The target is a DUF3305 domain-containing protein from Pseudomonadota.

Target sequence: MREFPIAVVMERRRLDNLWVDEAWEAVGVVPAFAEVDPAPRQIVAETGRAQWRVGGFALELFRDEAENYFSNLSAPVPKVFVMWRREGELALPAAVSVSYGEAARWLDAGEQVDGVPMSREVADWVGEFVNAHYRPEPRRKVRRNDPLAEDRVASGGQA

Starting binder: DERRRRLYEGFDLRMQFNKKFREFKRYLKKNGNKEALKILYKLRDEFKDLFYQFKRGNYDIEPLKKLIETMRELFEMIKNQ

Predicted complex (target, then binder):
């Protein structure tokens, strides 16, 4: 309930432009509830394109981040954010989150972050949490026609 | 609310900038181009300032887009060296 175990799919592509011979990106997030071996495993080996499945991660939800999850779900394409680093020949995930605020803090720290479109299953799970714990301030509660408030403002009643 | 929706648009541009920045940085380090690296880091710093202003201002994405275009133009200039 508090955690959603996942594996991350990292992709290496050979680029056709003259500036980069390869690029890495997080391209997938899949459920991993019965994960036995989280070690990186190559799952696609095509000319110019390789993919690696990396387990051992879980999305965690915290009540004080609920606003950040709501903001994510309100985007046209809600995302799972993957922070990753080059580790020798591979780019490996280092952290995962569904919080825009956390992803922003990673970017501020100079980390490499990709957004992977959120599956319906993950979005539903996050949405249930947001519905239970996020209480935004939707409107004004104060009546503007309070005679005492107007008298206090208009009278200059310092005195 | 509406401010948060506008912020995710700018955040997507920030991620686009970061992706191109890391690709360009990798290329420049591989080629030993220290002068271009200095310029690239100045562009990153400028993007951070523009993003800060974006969050505090009217949530205008055009300055962010223009800086991404500037980085691409730098890339083309370096290509001719």
């Amino acid at each position: 309930m508090r955690e959603f175990p996942i594996a991350v799919v990292m992709e290496r592509r050979r680029l056709d432009n003259l500036w980069v011979d390869e690029a890495w990106e997080a391209v997938g997030v899949v459920p991993a509830f019965a994960e036995v071996d989280p070690a990186p495993r190559q799952i696609v080996a095509e000319t110019g394109r390789a993919q690696w499945r990396v387990g051992g991660f879980a999305l965690e939800l915290f009540r004080d981040e609920a606003e950040n999850y709501f903001s994510n779900l309100s985007a046209p394409v809600p995302k799972v954010f993957v922070m990753w680093r080059r580790e020798g020949e591979l780019a490996l995930p280092a952290a995962v989150s569904v919080s825009y605020g956390e992803a922003a803090r990673w970017l501020d720290a100079g980390e490499q972050v990709d957004g992977v479109p959120m599956s319906r299953e993950v979005a539903d799970w996050v949405g249930e949490f947001v519905n239970a714990h996020y209480r935004p301030e939707p409107r004004r509660k104060v009546r503007r026609n309070d005679p005492l408030a107007e008298d206090r403002v208009a009278s200059g009643g310092q005195a | 609310d509406e401010r948060r929706r506008r912020l995710y648009e700018g955040f997507d541009l920030r991620m686009q900038f970061n992706k191109k920045f890391r690709e360009f940085k990798r290329y420049l380090k591989k080629n030993g181009n220290k002068e271009a690296l200095k310029i690239l880091y100045k562009l990153r710093d400028e993007f951070k300032d523009l993003f800060y202003q974006f969050k505090r201002g009217n949530y205008d994405i055009e300055p962010l887009k223009k800086l991404i275009e500037t980085m691409r133009e730098l890339f083309e200039m370096i290509k001719n060296q």

Every structure and every change in binding described here is a computed prediction, not a measurement.

## R26E/K30S/K79Y

Is the R26E/K30S/K79Y mutant predicted to bind more tightly than the starting design? No, about as tightly. Binder Arg26 sits near the target's like-charged Arg86, whereas Glu26 finds no steady partner. Ser30 gives up a salt bridge to target Asp21 and only grazes Trp19, while binder position 79 stays peripheral as the pose shifts. Relieving a repulsion may offset losing an attraction, or neither may matter much. The starting design remains the incumbent, the best so far.

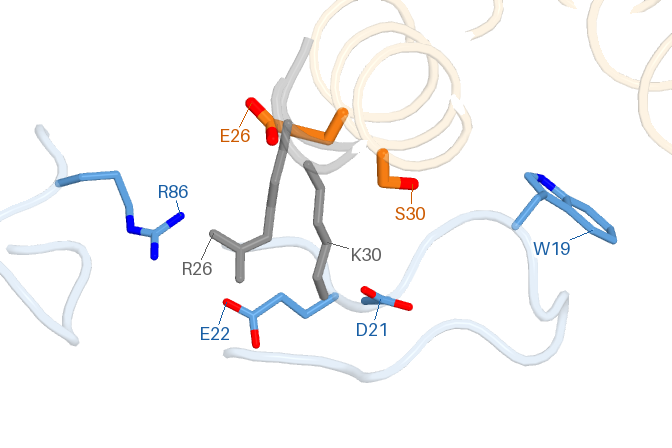
R26E and K30S near the target's Trp19, Asp21, Glu22 and Arg86, with old side chains gray, new ones orange and target residues blue. Each close-up shows one of several predicted models, with close polar atoms joined by dashes; only those that persist from model to model count as bonds in the text.

## K30E

Where does K30E land relative to the incumbent? On par in predicted binding, so it is not kept. Reversing this charge on the binder's first helix removes the salt bridge to target Asp21 and leaves no steady contact. That ion pair seems dispensable.

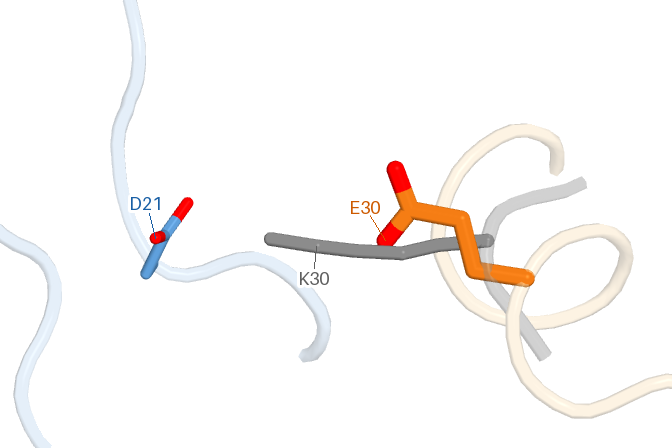
K30E beside the target's Asp21.

## E23N

Does E23N leave predicted binding intact? Yes, and it improves it, becoming the incumbent. Glutamate and asparagine alike only brush the target's Val20 and Ala23, but nearby binder Arg22 gains a hydrogen bond to the backbone of target Val113. Shedding a negative charge may also help, since this stretch of the target is acidic.

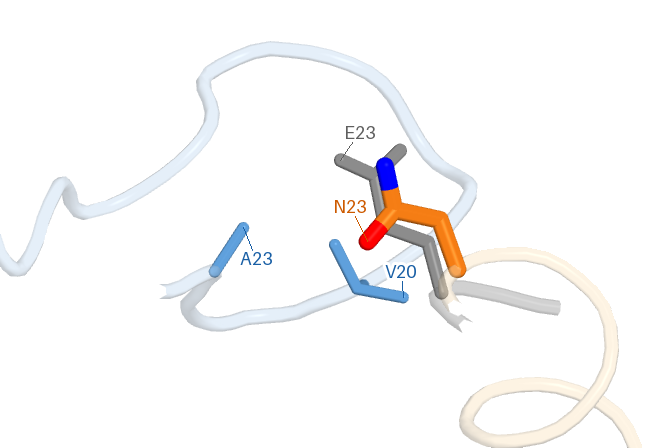
E23N with the target's Val20 and Ala23.

## R4Y/F75L

Is the R4Y/F75L mutant expected to hold the target more tightly than the incumbent? No, far less tightly, and it is dropped. In the incumbent, Arg4 lies against target Glu67 and Phe70, pairing its charge with Glu67, and Phe75 on the third helix rests on target Trp19. The mutant has no reliable modelled placement, so its contacts cannot be read and neither substitution can be singled out.

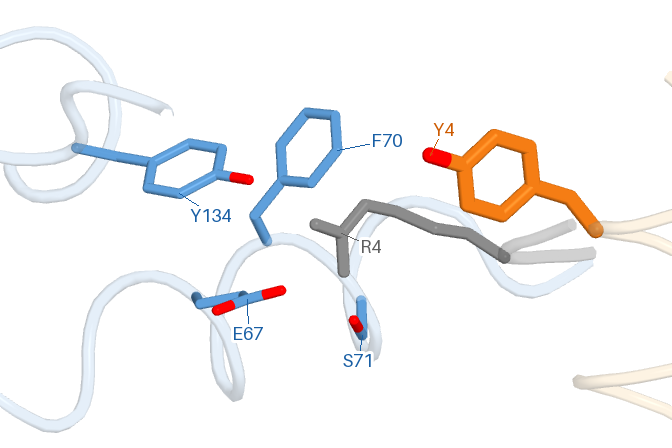
R4Y, laid onto the earlier pose, near the target's Glu67, Phe70, Ser71 and Tyr134.

## Y8N

Where does Y8N fall in predicted binding? Above the incumbent, which it replaces. Binder Tyr8 spreads across the target's Ser74, Ala75, Pro76 and Tyr100. The smaller Asn8 still meets Ala75 and Tyr100 and adds a hydrogen bond to Tyr100, while binder Arg4 gains contact with Ser74. A well-placed polar group appears to be worth more here than a ring's broad coverage.

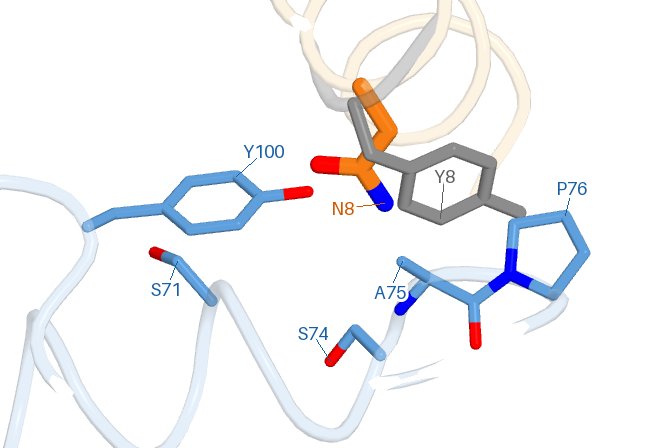
Y8N among the target's Ser71, Ser74, Ala75, Pro76 and Tyr100.

## F51Y/F75I

Does predicted binding survive F51Y/F75I? Yes, it improves, and both substitutions are carried forward. Position 51, on the binder's second helix, has no steady target contact before or after. Ile75 abandons the phenylalanine's contacts with target Leu18 and Trp19, the pose shifts, and binder Lys30 settles against target Asp21. The new pose may simply fit better, but the contacts do not explain the gain or assign it to either substitution.

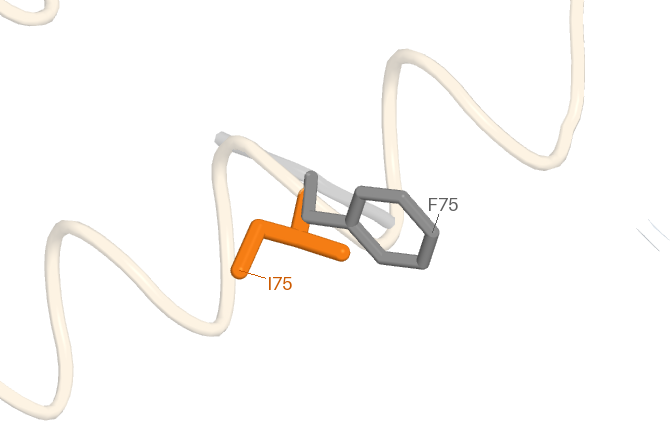
F75I, with the old binder laid onto the new pose and no target residue close enough to draw.

## R14F/Y27F

Does the R14F/Y27F mutant bind more tightly in the model? No, less tightly, so the incumbent stays. Binder Arg14 leans on target Leu107 and forms a salt bridge with Asp108. Phe14 touches both but cannot pair with the charge. Position 27 remains marginal, binder Asn8 loses target Ala75, and binder Lys48 gains a hydrogen bond to the Asp108 backbone. The missing salt bridge is a plausible cause, though R14F is not tested alone.

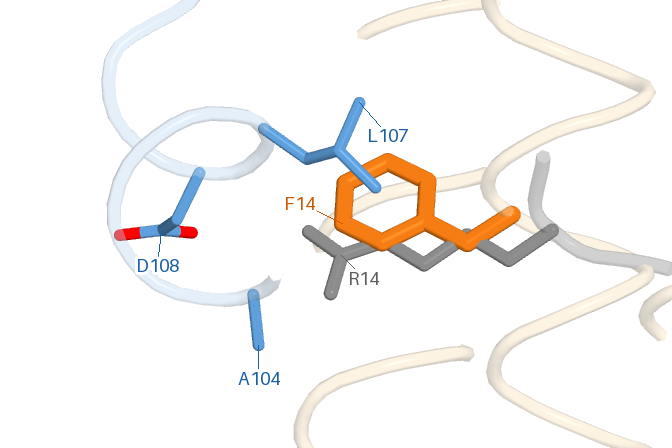
R14F against the target's Ala104, Leu107 and Asp108.

## F11V/L28A/K79R

Where does F11V/L28A/K79R stand against the incumbent? Above it in predicted binding, and the whole set is kept. Binder Phe11 covers a hydrophobic patch of target Phe81, Tyr100, Ala103, Ala104 and Leu107, of which Val11 retains only Tyr100. Position 28 stays off the interface, and binder Arg79 just reaches target Asp16.

Meanwhile binder Arg4 and Asn8 let go of the target's Phe70 and Ala75 and form hydrogen bonds to Asn68 and Ser71, respectively, with Arg4 also lying against Glu67. Less bulk at position 11 may let the helix reseat, although the credit belongs to the group.

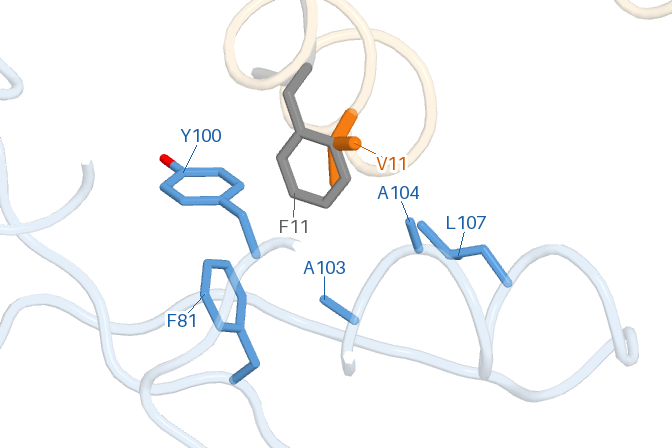
F11V facing the target's Phe81, Tyr100, Ala103, Ala104 and Leu107.

## R22Y/L67V/E76A

Does R22Y/L67V/E76A preserve predicted binding? No, it impairs it and is set aside. Binder Arg22 rests on target Trp84 and forms a salt bridge with Asp114, a site suited to a long side chain with a positive tip. Tyr22 holds neither. Binder Met15 and Arg26 also lose target Gly115 and Glu22, though binder Lys55 gains a salt bridge to Asp108. Positions 67 and 76 make no steady target contact either way, leaving R22Y the main suspect.

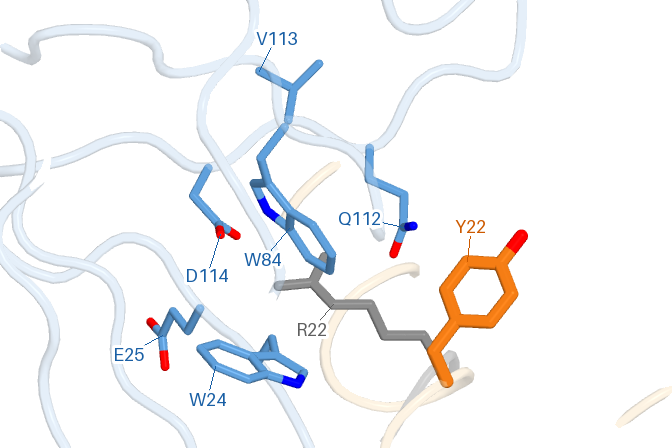
R22Y near the target's Trp84, Gln112, Val113 and Asp114.

## N18A/R22Y

Is N18A/R22Y predicted to tighten binding? No, it weakens it greatly, and the incumbent stands. Ala18 loses the asparagine's faint contact with target Leu107. Tyr22 now reaches target Gln112 but again forfeits Trp84 and Asp114, and binder Met15 again leaves Gly115. The recurrence strengthens the case for arginine at 22, while the steeper drop hints that Asn18 matters more than its light contact suggests.

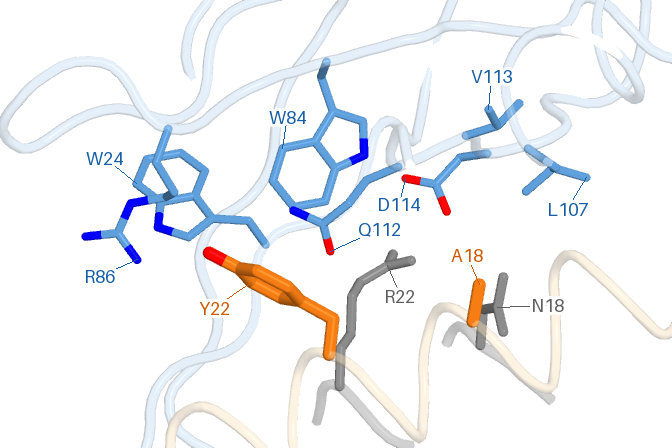
N18A and R22Y near the target's Trp84, Leu107, Gln112 and Asp114.

## K19Y

Where does the model place K19Y? Far below the incumbent, so it is discarded. Binder Lys19 lies along Glu25, on a target strand, and forms a salt bridge with it. Tyrosine keeps the contact without the charge, and binder Asp12 also loses its salt bridge to the target's Lys79. This lone substitution suggests that touching Glu25 is not enough.

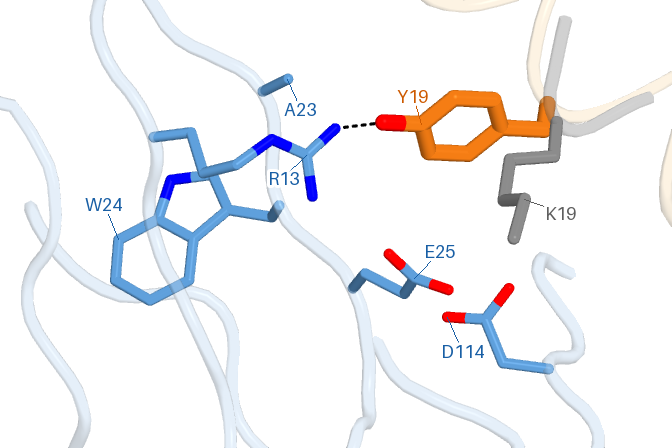
K19Y near the target's Trp24, Glu25 and Asp114.

## D12Y/R26H

Is predicted binding unharmed by D12Y/R26H? No, it suffers badly, and neither substitution is kept. Binder Asp12 pairs with target Lys79 and hydrogen-bonds to Tyr100, whereas Tyr12 merely rests against them. Binder Arg26, though still near target Arg86, by now has a salt bridge to Asp21 and a hydrogen bond to the Glu22 backbone. His26 instead meets the target's Arg14, Leu15 and Asp21 backbone.

Binder Val11 gains target Ala104, but Met15 slips off Asp114 and Gly115. Either lost charge could be responsible, although the earlier tolerance of Glu26, in a different pose, points toward position 12.

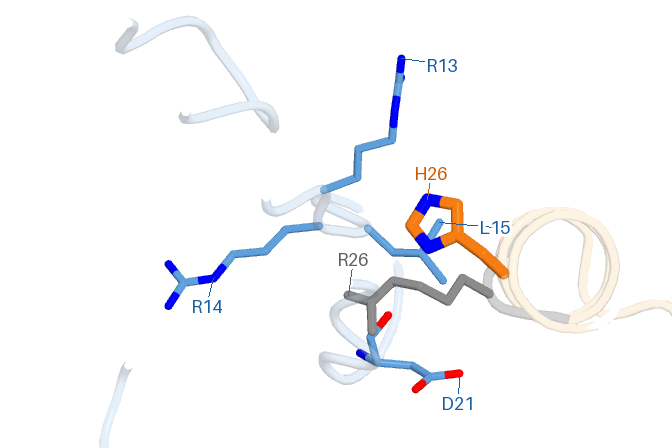
R26H, with the old binder laid onto the new pose, near the target's Arg13, Arg14, Leu15 and Asp21.

## V11I

Is the V11I mutant computed to bind more tightly? No, about as tightly, so valine stays. Isoleucine keeps the contact with target Tyr100 and extends to Ala104. The patch evidently accepts a slightly larger branched side chain without rewarding it.

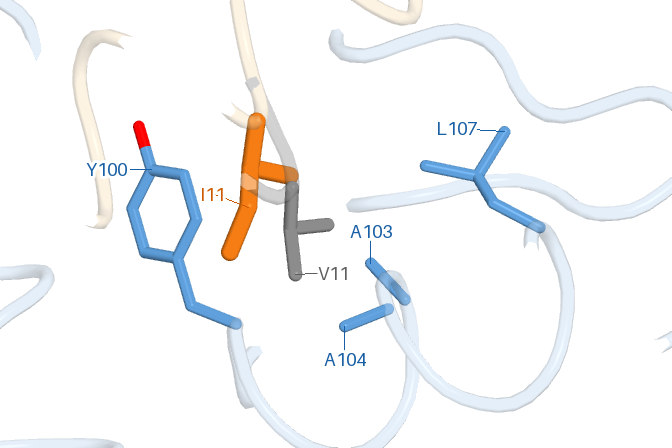
V11I beside the target's Tyr100, Ala103, Ala104 and Leu107.

## R4F/N8R

Where does R4F/N8R land in the prediction? Level with the incumbent, which remains. Phe4 loses the salt bridge to target Glu67 and the hydrogen bond to Asn68, but lies against both and bonds to Ser71 through its own backbone. Arg8 hydrogen-bonds to Ser71, including its backbone, and touches Ala75 and Tyr100.

Binder Leu7 and Val11 gain target Tyr100 and Ala104, while Met15 loses Leu107 and binder Asp1 nears the like-charged Glu67. Gains and losses may cancel. A ring at position 4 is therefore tolerable, at least alongside Arg8.

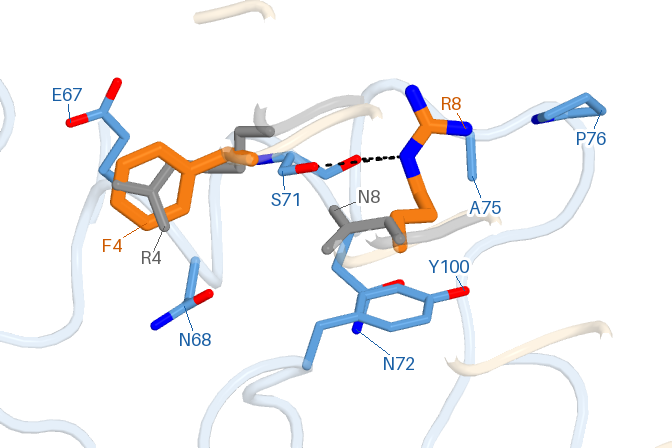
R4F and N8R near the target's Glu67, Asn68, Ser71, Ala75 and Tyr100.

## K19L

Does K19L leave modelled binding intact? No, it impairs it, and lysine is retained. Like tyrosine, leucine touches target Glu25 but cannot form the salt bridge, and a new pairing of binder Lys55 with target Asp108 does not make up the difference. With aromatic and aliphatic replacements both falling short, the positive charge seems to be what counts.

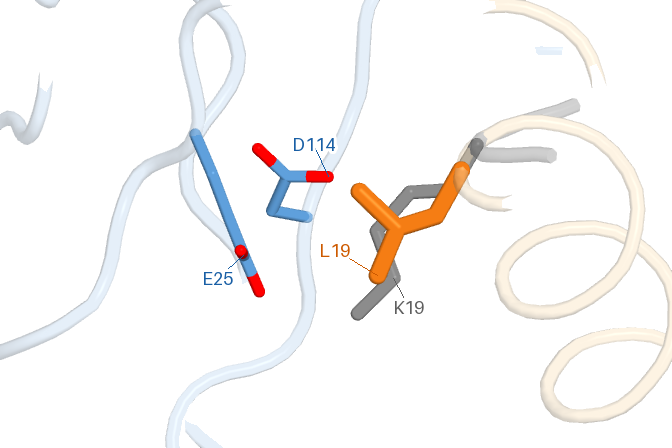
K19L near the target's Glu25 and Asp114.

## N18A/R22Y/D60N

Is N18A/R22Y/D60N expected to bind more tightly than the incumbent? No, far less tightly, so it is not adopted. Ala18 again has no steady partner, and Tyr22 trades target Trp84 and Asp114 for Gln112. Binder Asp12, Met15 and Arg26 lose their respective links to the target's Lys79, Gly115 and Glu22. Position 60, in a binder loop, stays off the interface, and changing it does not rescue N18A/R22Y.

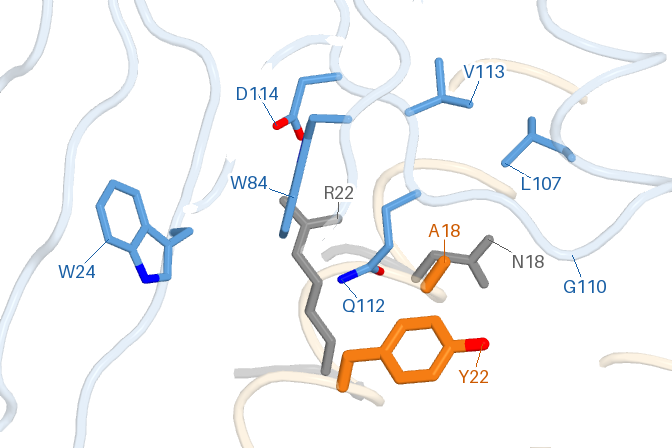
N18A and R22Y near the target's Trp84, Leu107, Gln112 and Asp114.

## V11A/D12V/K30Y

Where does V11A/D12V/K30Y sit in predicted binding? Far below the incumbent, and it is dropped. In the incumbent, Val11 and Asp12 both meet target Tyr100, Asp12 pairs with target Lys79, and Lys30 rests on Asp21. The model cannot place the mutant with any certainty, so its contacts are unknown. Losing Asp12 would fit the D12Y/R26H result, but Ala11 or Tyr30 could contribute.

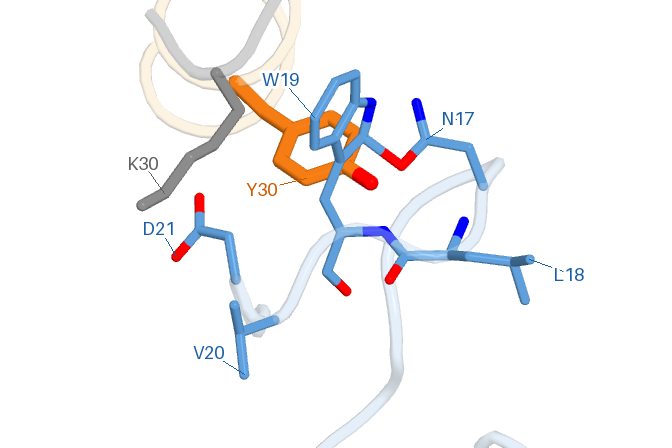
K30Y, laid onto the earlier pose, near the target's Leu18, Trp19, Val20 and Asp21.

## What the target favors

The best design overall carries Y8N/F11V/E23N/L28A/F51Y/F75I/K79R. It is predicted to bind far better than the starting design, with a confidently modelled interface.

Final binder: DERRRRLNEGVDLRMQFNKKFRNFKRYAKKNGNKEALKILYKLRDEFKDLYYQFKRGNYDIEPLKKLIETMRELIEMIRNQ

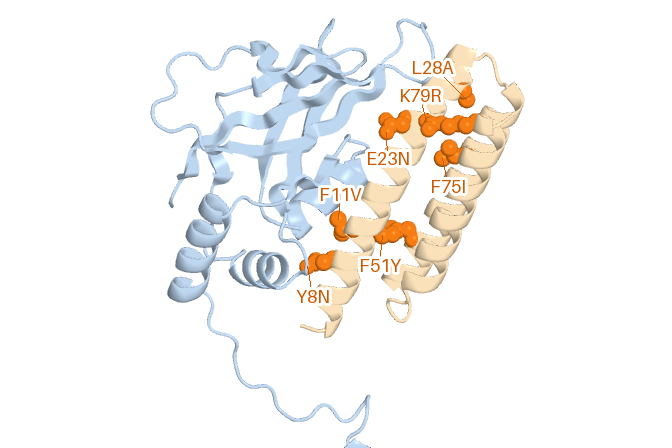
The final complex, with the target pale blue, the binder pale orange and side chains that differ from the start as orange spheres.

The predictions favor an interface carried by the binder's first helix, with charges matched to the target's. The clearest case is Lys19 opposite target Glu25. Evidence from combined substitutions also supports Arg22 at target Trp84 and Asp114, Asp12 at Lys79 and Tyr100, and Arg14 at Leu107 and Asp108. Among them, binder Met15, never varied, covers target Phe81, Leu107 and Val113 through Gly115.

Toward the start of the helix, the models favor a hydrogen-bonding side chain such as asparagine at position 8, near target Ser71 and Tyr100, and a modest branched one, valine or isoleucine, at 11. Arg4 suits target Glu67 and Asn68 but can give way to phenylalanine when paired with Arg8. Farther along, asparagine is preferred to glutamate at 23, Arg26 engages target Asp21 and Glu22, and a salt bridge from position 30 appears optional.

The main thing to avoid is exchanging the charged residues at 12, 14, 19 and 22 for aromatic or aliphatic ones. Every mutant that does so is predicted to bind less well, even when the new side chain still touches the target.